User: The target is a transthyretin/hydroxyisourate hydrolase domain-containing protein from Bdelloidea.

Target sequence: MPGKMTFNVYDDVHKKNAEGIEYDLWRINNGKDRVNMKHEKLAVGNSHVLVEANKEEELGTFEVVIYAKDYFDRFNENIEVKNSRYVIPFGVKDLSQDYHLNIHISPTSYTCTL

Starting nanobody: EVQLVESGGGLVQPGGSLRLSCAASGFTVSMGVMSWVRQAPGKGLEWIGRIYAGGNTDYNPSLKSLVTISRDNSKNTLYLQMNSLRAEDTATYYCARGTGYSRDPLAGLDIWGQGTTVTVSS

Computed backbone of the complex, before any changes:
């Protein structure tokens, strides 16, 4: 079985999944090099595949970048968003393990749990 | 030295199909965000689409039904498949490398090929 990281982004202000929020996935290579693995909008649902590693070389260290300001700006609520994005590092280190990253966001903060 | 070389252009009849190639050297094609861009005679640049390092793609909405971007990492080559070609698809086609996602898809393209010309005519 491949090593899999799934995730969700939940909007604590509006009490719903942050459907349509944009995110980037970066793979972090040795040193400071990073590679933009994908850019997507969050689909309908509460579990989305972020990384699916089928080989040892696909394991590693990653960052998901959540574009919170653009998302909250869509509501036209004149909310001051102090952080334009949230950067959440994680690892996929084992081809036999699956993980789920639960992310909650607001205009000023985020939390995450595995 | 980083280089991109397009090939596969030529004369094609309306309704036809064509696959363009972009051979990369000096870097690994899967380590960048690669785009196809075209320029019709007398017109500005029109972004066609891109493929991310992880393999997913996004496209100019007006062209999405006509094009498919793919790559062959073993050959370090990017491809553009074009179908149902029309006279307005006559253009010089470029591949280009960027470092990541950009909302303006033409922004941040730092390495360009010389282009290959496609002419759609009966």
């Amino acid at each position: 079985m491949p090593g899999k990281m799934t995730f969700n982004v939940y909007d604590d202000v509006h009490k719903k999944n942050a459907e349509g929020i944009e995110y980037d996935l970066w793979r972090i290579n040795n040193g400071k090099d990073r590679v933009n693995m994908k850019h997507e909008k969050l689909a309908v649902g509460n579990s989305h595949v972020l990384v699916e590693a089928n080989k040892e070389e696909e394991l590693g260290t990653f960052e998901v970048v959540i574009y919170a300001k653009d998302y909250f700006d869509r509501f036209n609520e004149n909310i001051e968003v102090k952080n334009s994005r949230y950067v959440i590092p994680f690892g996929v280190k084992d081809l036999s393990q699956d993980y789920h990253l639960n992310i909650h966001i607001s205009p000023t903060s985020y939390t995450c749990t595995l | 030295e980083v280089q991109l070389v397009e090939s596969g252009g030529g004369l094609v009849q309306p309704g036809g199909s064509l696959r363009l190639s972009c051979a990369a050297s000096g870097f690994t094609v899967s380590m960048g965000v690669m785009s196809w861009v075209r320029q019709a005679p007398g017109k500005g640049l029109e972004w066609i689409g891109r493929i991310y390092a992880g393999g997913n793609t996004d496209y100019n909405p007006s062209l999405k039904s006509l094009v498919t971007i793919s790559r062959d990492n073993s050959k370090n080559t990017l491809y553009l498949q074009m179908n149902s070609l029309r006279a307005e698809d006559t253009a010089t086609y470029y591949c280009a490398r960027g470092t990541g996602y950009s909302r303006d898809p033409l922004a941040g393209l730092d390495i360009w090929g010389q282009g290959t010309t496609v002419t759609v005519s009966s």

Reply: All structures and binding effects discussed here are computed, not measured.

User: Numbering each chain sequentially, the first candidate has the binder mutations Gly55→Leu and Arg103→Tyr. Gly55 in CDR2 grazes target Met37, and Arg103 in CDR3 forms a salt bridge with target Asp70. Is this a downgrade?

Reply: Yes, a predicted downgrade, so the starting nanobody remains the parent sequence. Leu55 still only grazes target Met37, while Tyr103 finds no lasting contact. The lost salt bridge is the likelier cause, though neither mutation is isolated.

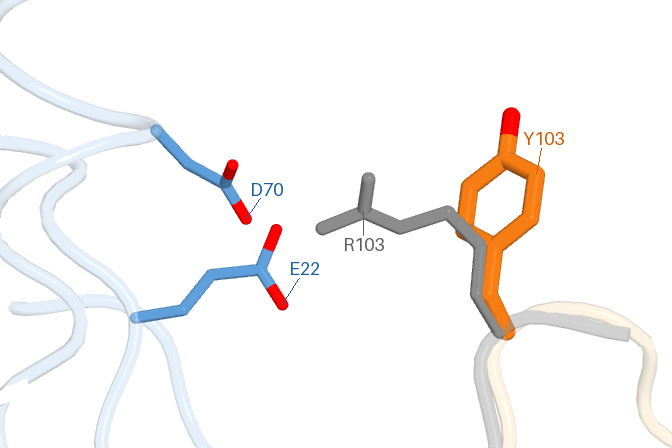
Arg103→Tyr near target Glu22 and Asp70, with the old side chain gray, the new one orange and target residues blue. Here and below, any dashes link polar atoms that lie close in one sampled model; a bond that most other predictions lack is treated as absent in the text.

User: In CDR2, Tyr52 rests against target Asn36, Lys38 and His39, and Asn56 against that same lysine. Would Tyr52→Val with Asn56→Lys mature affinity?

Reply: No, predicted affinity erodes sharply, and no reliable binding pose emerges. Valine may be too small to replace the ring, and the new lysine may repel target Lys38.

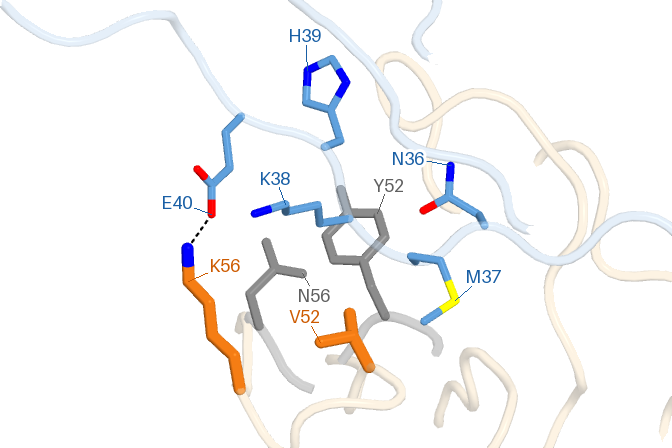
Tyr52→Val and Asn56→Lys beside target Asn36 through Glu40.

User: Imagine instead Asn56→Thr, at that Lys38 contact, with Thr99→His in CDR3, where threonine brushes target Trp26 and Asn36. How does affinity compare?

Reply: Predicted affinity is higher, and both mutations enter the parent sequence. Thr56 lightly touches target Met37, Lys38 and Glu40, while His99 brushes the same residues as before. These faint contacts do not explain the gain.

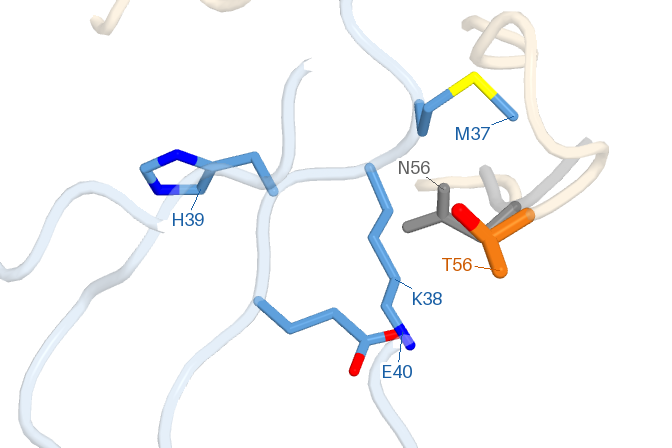
Asn56→Thr beside target Met37 through Glu40.

User: In this new parent sequence, Met31 in CDR1 grazes target Asn29 and Val35, and Arg103 pairs with target Glu22. Does Met31→Tyr with Arg103→Asn gain or lose affinity?

Reply: It is predicted to lose a great deal, and its placement becomes uncertain. Asparagine cannot form a salt bridge, and tyrosine may fit less easily than flexible methionine.

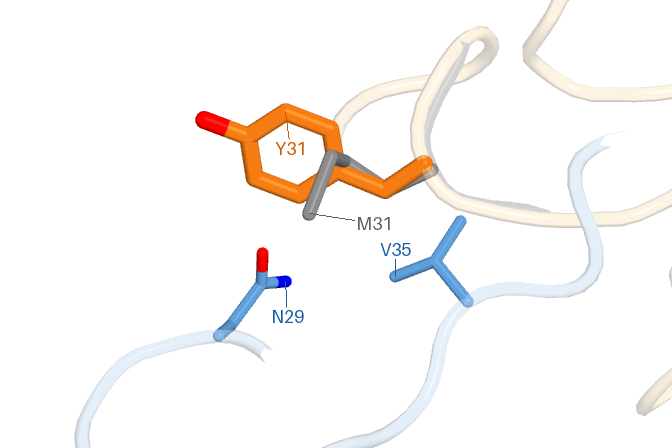
Met31→Tyr laid onto the earlier pose, near target Asn29 and Val35.

User: His99 brushes target Trp26 and Asn36, while Tyr101 makes a backbone hydrogen bond to target Asn36 and leans on target His39. Is His99→Phe with Tyr101→Phe a downgrade?

Reply: Yes, a large predicted one, with no dependable pose. Both positions stay aromatic but lose polar groups, which may matter on this polar surface.

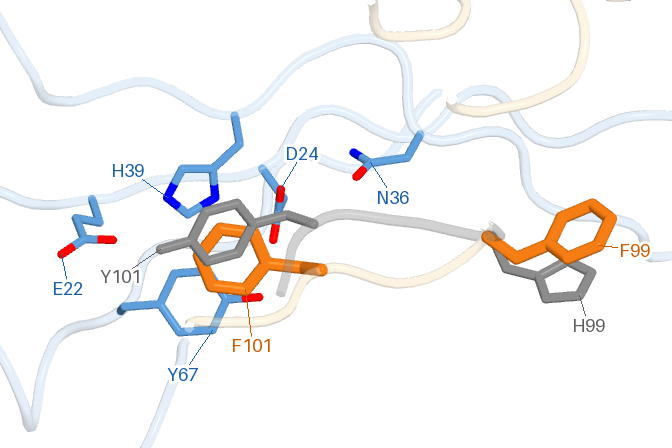
His99→Phe and Tyr101→Phe laid onto the earlier pose, near target Glu22, Asp24, Asn36 and His39.

User: Like His99, Gly100 skims target Trp26 and Asn36. Would His99→Trp with Gly100→Leu be affinity-maturing?

Reply: No, computed affinity erodes badly, and the binder has no clear placement. Two bulkier neighbors may crowd or reshape CDR3.

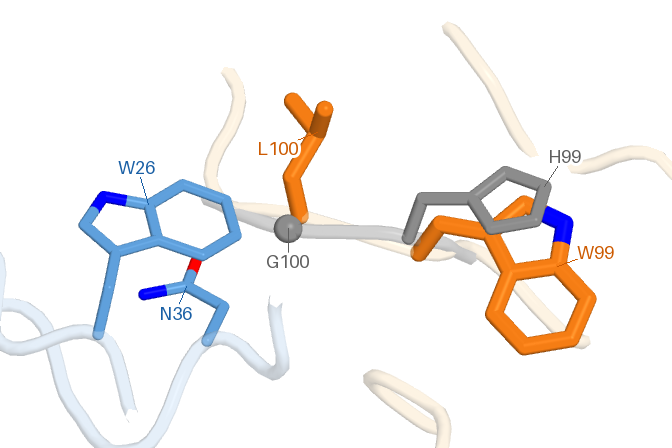
His99→Trp and Gly100→Leu beside target Trp26 and Asn36.

User: Tyr52 now lies against target Met37, Lys38 and His39, and the binder's Gly54 shares a backbone hydrogen bond with that methionine. How would a candidate with Tyr52→Ile and Gly54→Phe compare?

Reply: Its predicted affinity is much lower, with no trustworthy pose. Losing the ring at 52 could cost packing, and replacing glycine could strain the bonded backbone.

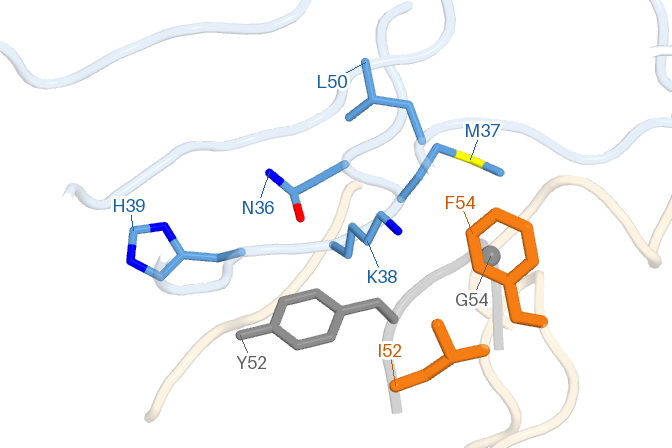
Tyr52→Ile and Gly54→Phe near target Asn36 through His39 and Leu50.

User: Does Gly100→Ser alone, at the light contact with target Trp26 and Asn36, gain or lose affinity?

Reply: It loses heavily in the prediction, leaving the pose unresolved. Glycine's slight contacts do not explain this, though the loop may depend on its flexibility in this parent sequence.

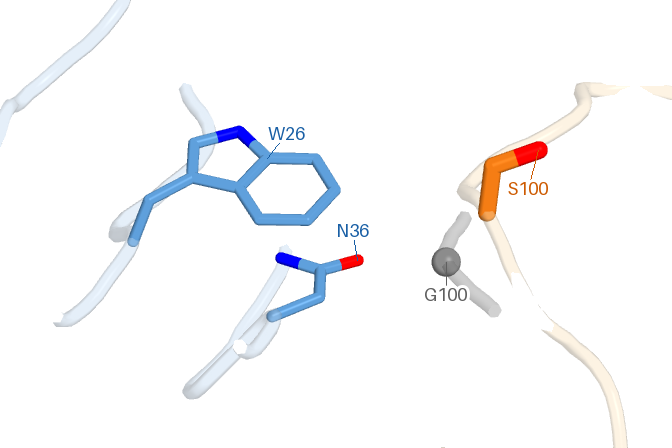
Gly100→Ser laid onto the earlier pose, beside target Trp26 and Asn36.

User: Gly54 hydrogen-bonds to target Met37, and Tyr101 engages target Asn36 and His39. Should Gly54→Ile with Tyr101→Gly count as a downgrade?

Reply: Yes, a severe one is predicted, without a credible pose. Branched isoleucine may distort CDR2, while glycine removes the ring that meets target His39.

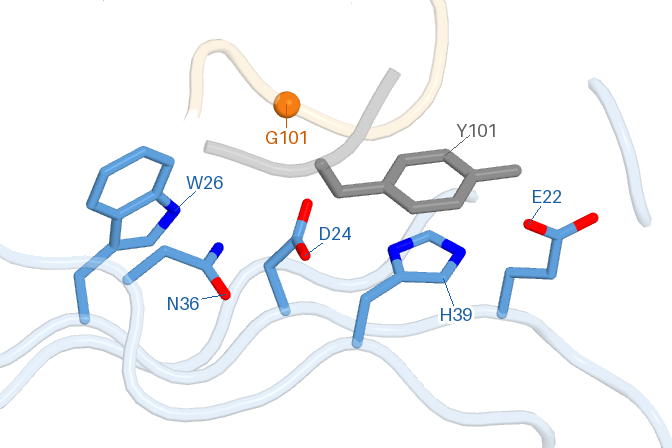
Tyr101→Gly near target Glu22, Asp24, Trp26, Asn36 and His39.

User: Would Tyr52→Trp alone, where tyrosine covers target Met37, Lys38 and His39, mature affinity?

Reply: No, modelled affinity erodes steeply, and the binding arrangement is uncertain. An aromatic ring is apparently not enough, and tryptophan's larger double ring probably fits poorly.

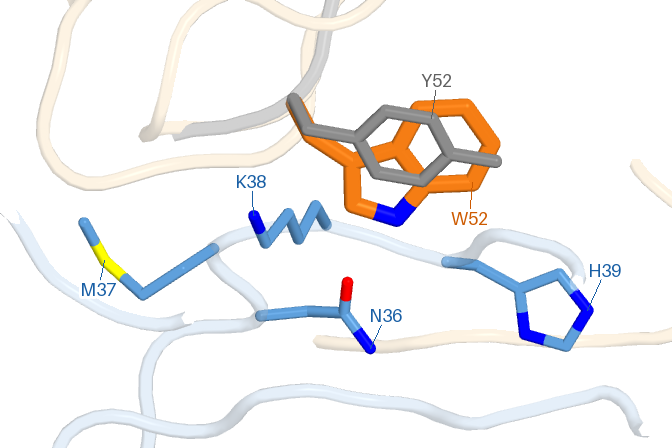
Tyr52→Trp beside target Asn36 through His39.

User: Imagine Tyr52→Asp at that same patch, plus Gly100→Ile where glycine skims target Trp26 and Asn36. How does affinity compare?

Reply: It is predicted to be far lower, with no settled pose. Aspartate might complement target Lys38 but lacks the ring's packing surface, and isoleucine may constrain CDR3.

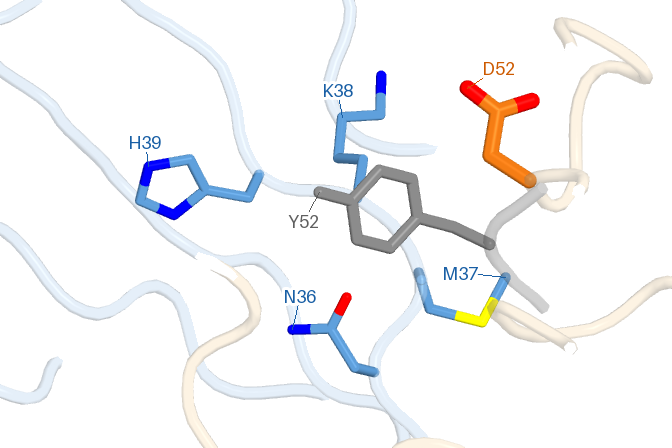
Tyr52→Asp beside target Asn36 through His39.

User: Ser30 in CDR1 grazes target Val35, and Thr56 lightly touches target Met37, Lys38 and Glu40. Does Ser30→Ala with Thr56→Asp gain or lose?

Reply: It loses much of its predicted affinity and cannot be placed reliably. Aspartate may repel target Glu40, although losing the serine hydroxyl could also contribute.

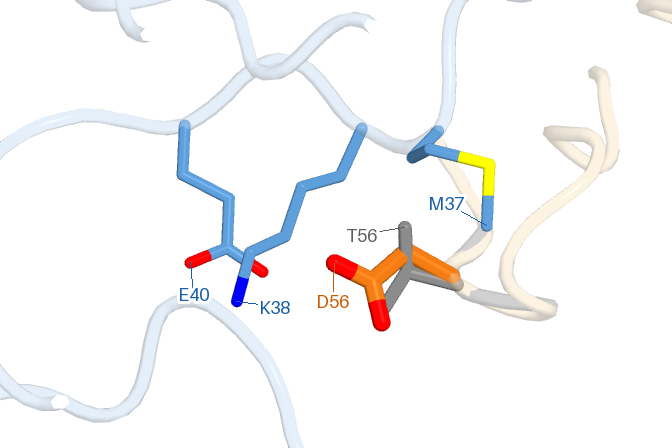
Thr56→Asp laid onto the earlier pose, near target Met37, Lys38 and Glu40.

User: Met31 brushes target Asn29 and Val35, and Arg103 bridges to target Glu22. Is Met31→Asn with Arg103→Lys a downgrade?

Reply: Yes, a major predicted downgrade, with no convincing pose despite the retained charge. Arginine's broad, hydrogen-bonding tip may matter, or methionine's nonpolar surface, or both.

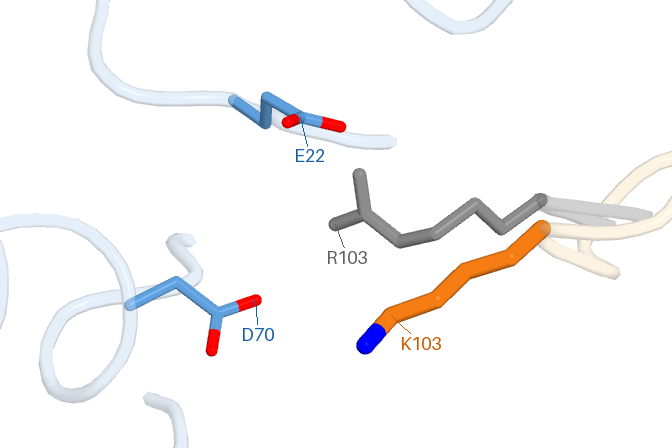
Arg103→Lys laid onto the earlier pose, near target Glu22 and Asp70.

User: Val33 in CDR1 only just reaches target Asn36. Would Val33→Ser mature affinity?

Reply: No, expected affinity falls sharply, and the pose is in doubt. So small a contact hardly explains that; perhaps valine also supports the neighboring binder loops.

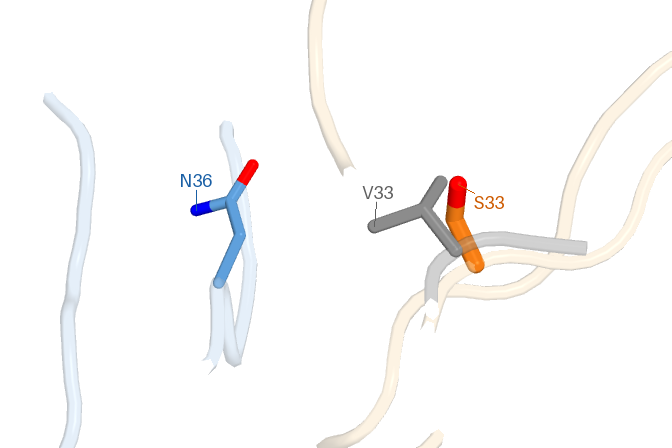
Val33→Ser beside target Asn36.

User: Ala53 in CDR2 nestles against target Val35 and Met37 and bonds backbone to backbone with target Asn36. Gly100 skims target Trp26 and Asn36. How would Ala53→Tyr with Gly100→Thr compare?

Reply: Predicted affinity is far lower, with no reliable placement. Tyrosine may be too bulky where the backbones meet, and threonine may disturb CDR3.

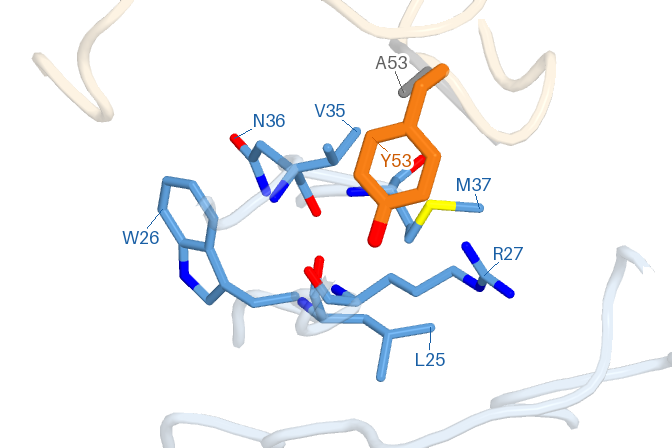
Ala53→Tyr laid onto the earlier pose, near target Trp26, Val35, Asn36 and Met37.

User: Does Ala53→Gly, removing the methyl group beside target Val35 and Met37, gain or lose affinity?

Reply: It gains predicted affinity and joins the parent sequence. Gly53 gives up that packing but keeps the backbone hydrogen bond with target Asn36. A smaller, more flexible residue may let the backbones pair more comfortably.

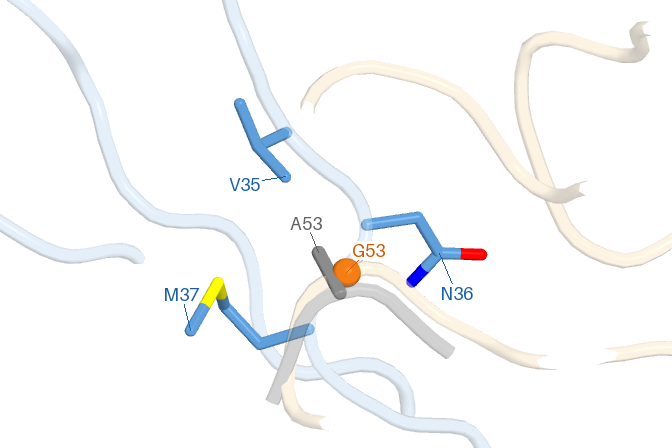
Ala53→Gly beside target Val35, Asn36 and Met37.

User: Gly53 and Tyr101 both hydrogen-bond to target Asn36, and the tyrosine also rests on target His39. Is Gly53→Lys with Tyr101→Trp a downgrade?

Reply: Yes, a steep predicted one, without a dependable pose. Either larger side chain might crowd the interface and disrupt those bonds.

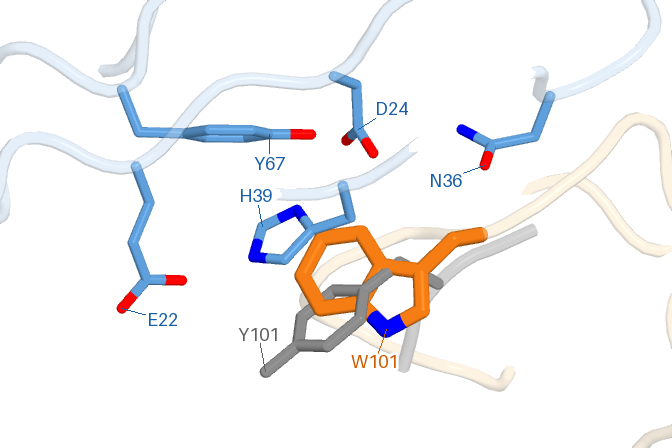
Tyr101→Trp near target Glu22, Asp24, Asn36, His39 and Tyr67.

User: Tyr52 now sits against target Asn36, Lys38 and His39, while Gly100 still skims target Trp26 and Asn36. Would Tyr52→Phe with Gly100→Ser mature affinity?

Reply: Yes, it is predicted to, and both mutations are kept. Phe52 retains all three contacts, suggesting the hydroxyl is dispensable, and Ser100 now packs against target Trp26. Serine alone is strongly unfavorable in the earlier parent sequence, so its effect seems to depend on Gly53, Phe52 or both. Neither new mutation can take sole credit.

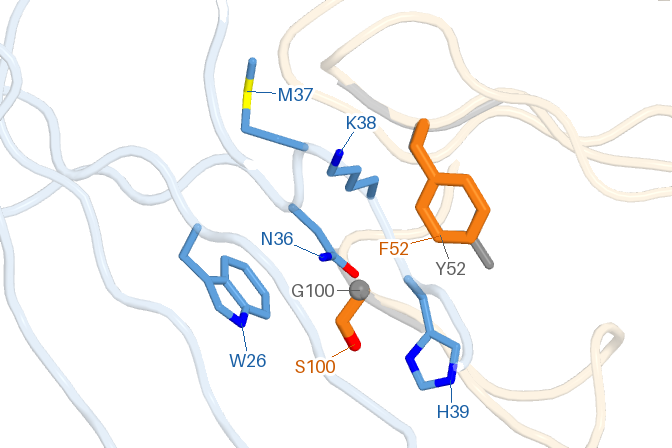
Tyr52→Phe and Gly100→Ser near target Trp26 and Asn36 through His39.

User: Which design is best overall?

Reply: The one carrying Tyr52→Phe, Ala53→Gly, Asn56→Thr, Thr99→His and Gly100→Ser. It is predicted to bind far better than the start, with moderate confidence in its interface.

Final sequence: EVQLVESGGGLVQPGGSLRLSCAASGFTVSMGVMSWVRQAPGKGLEWIGRIFGGGTTDYNPSLKSLVTISRDNSKNTLYLQMNSLRAEDTATYYCARGHSYSRDPLAGLDIWGQGTTVTVSS

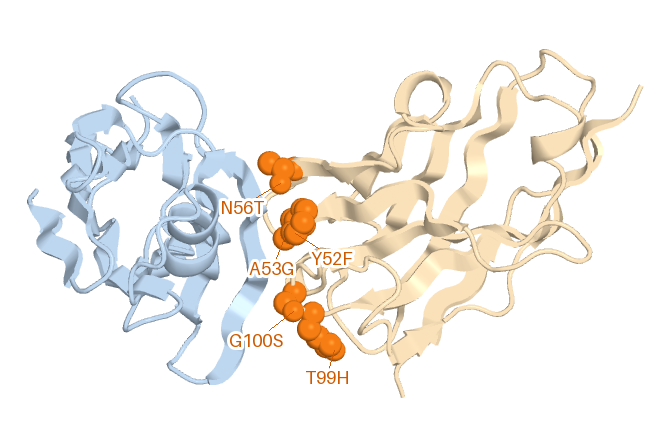
The final complex, with the target pale blue, the binder pale orange and side chains that differ from the start as orange spheres.

User: What does this target want from a binder?

Reply: The predictions favor a compact CDR2, with Gly53 and Gly54 bonding to the backbone of target Asn36 and Met37. Beside them, they favor phenylalanine or tyrosine at binder position 52, against target Asn36, Lys38 and His39, and neutral Thr56 against target Lys38.

In CDR3, they favor Tyr101 at target Asn36 and His39, and Arg103 forming salt bridges with target Glu22 and Asp70. Ser100 meets target Trp26, but is favored only alongside the later CDR2 mutations. In CDR1, nonpolar Met31 covers target Asp33 and Val35, and Val33 meets target Asn36.

The clearest things to avoid in the binder are tryptophan at 52 and serine at 33. Paired mutations also argue, less directly, against nonaromatic residues at 52, bulk at 53, 54 or 100, charge at 56, and replacing Tyr101 or Arg103.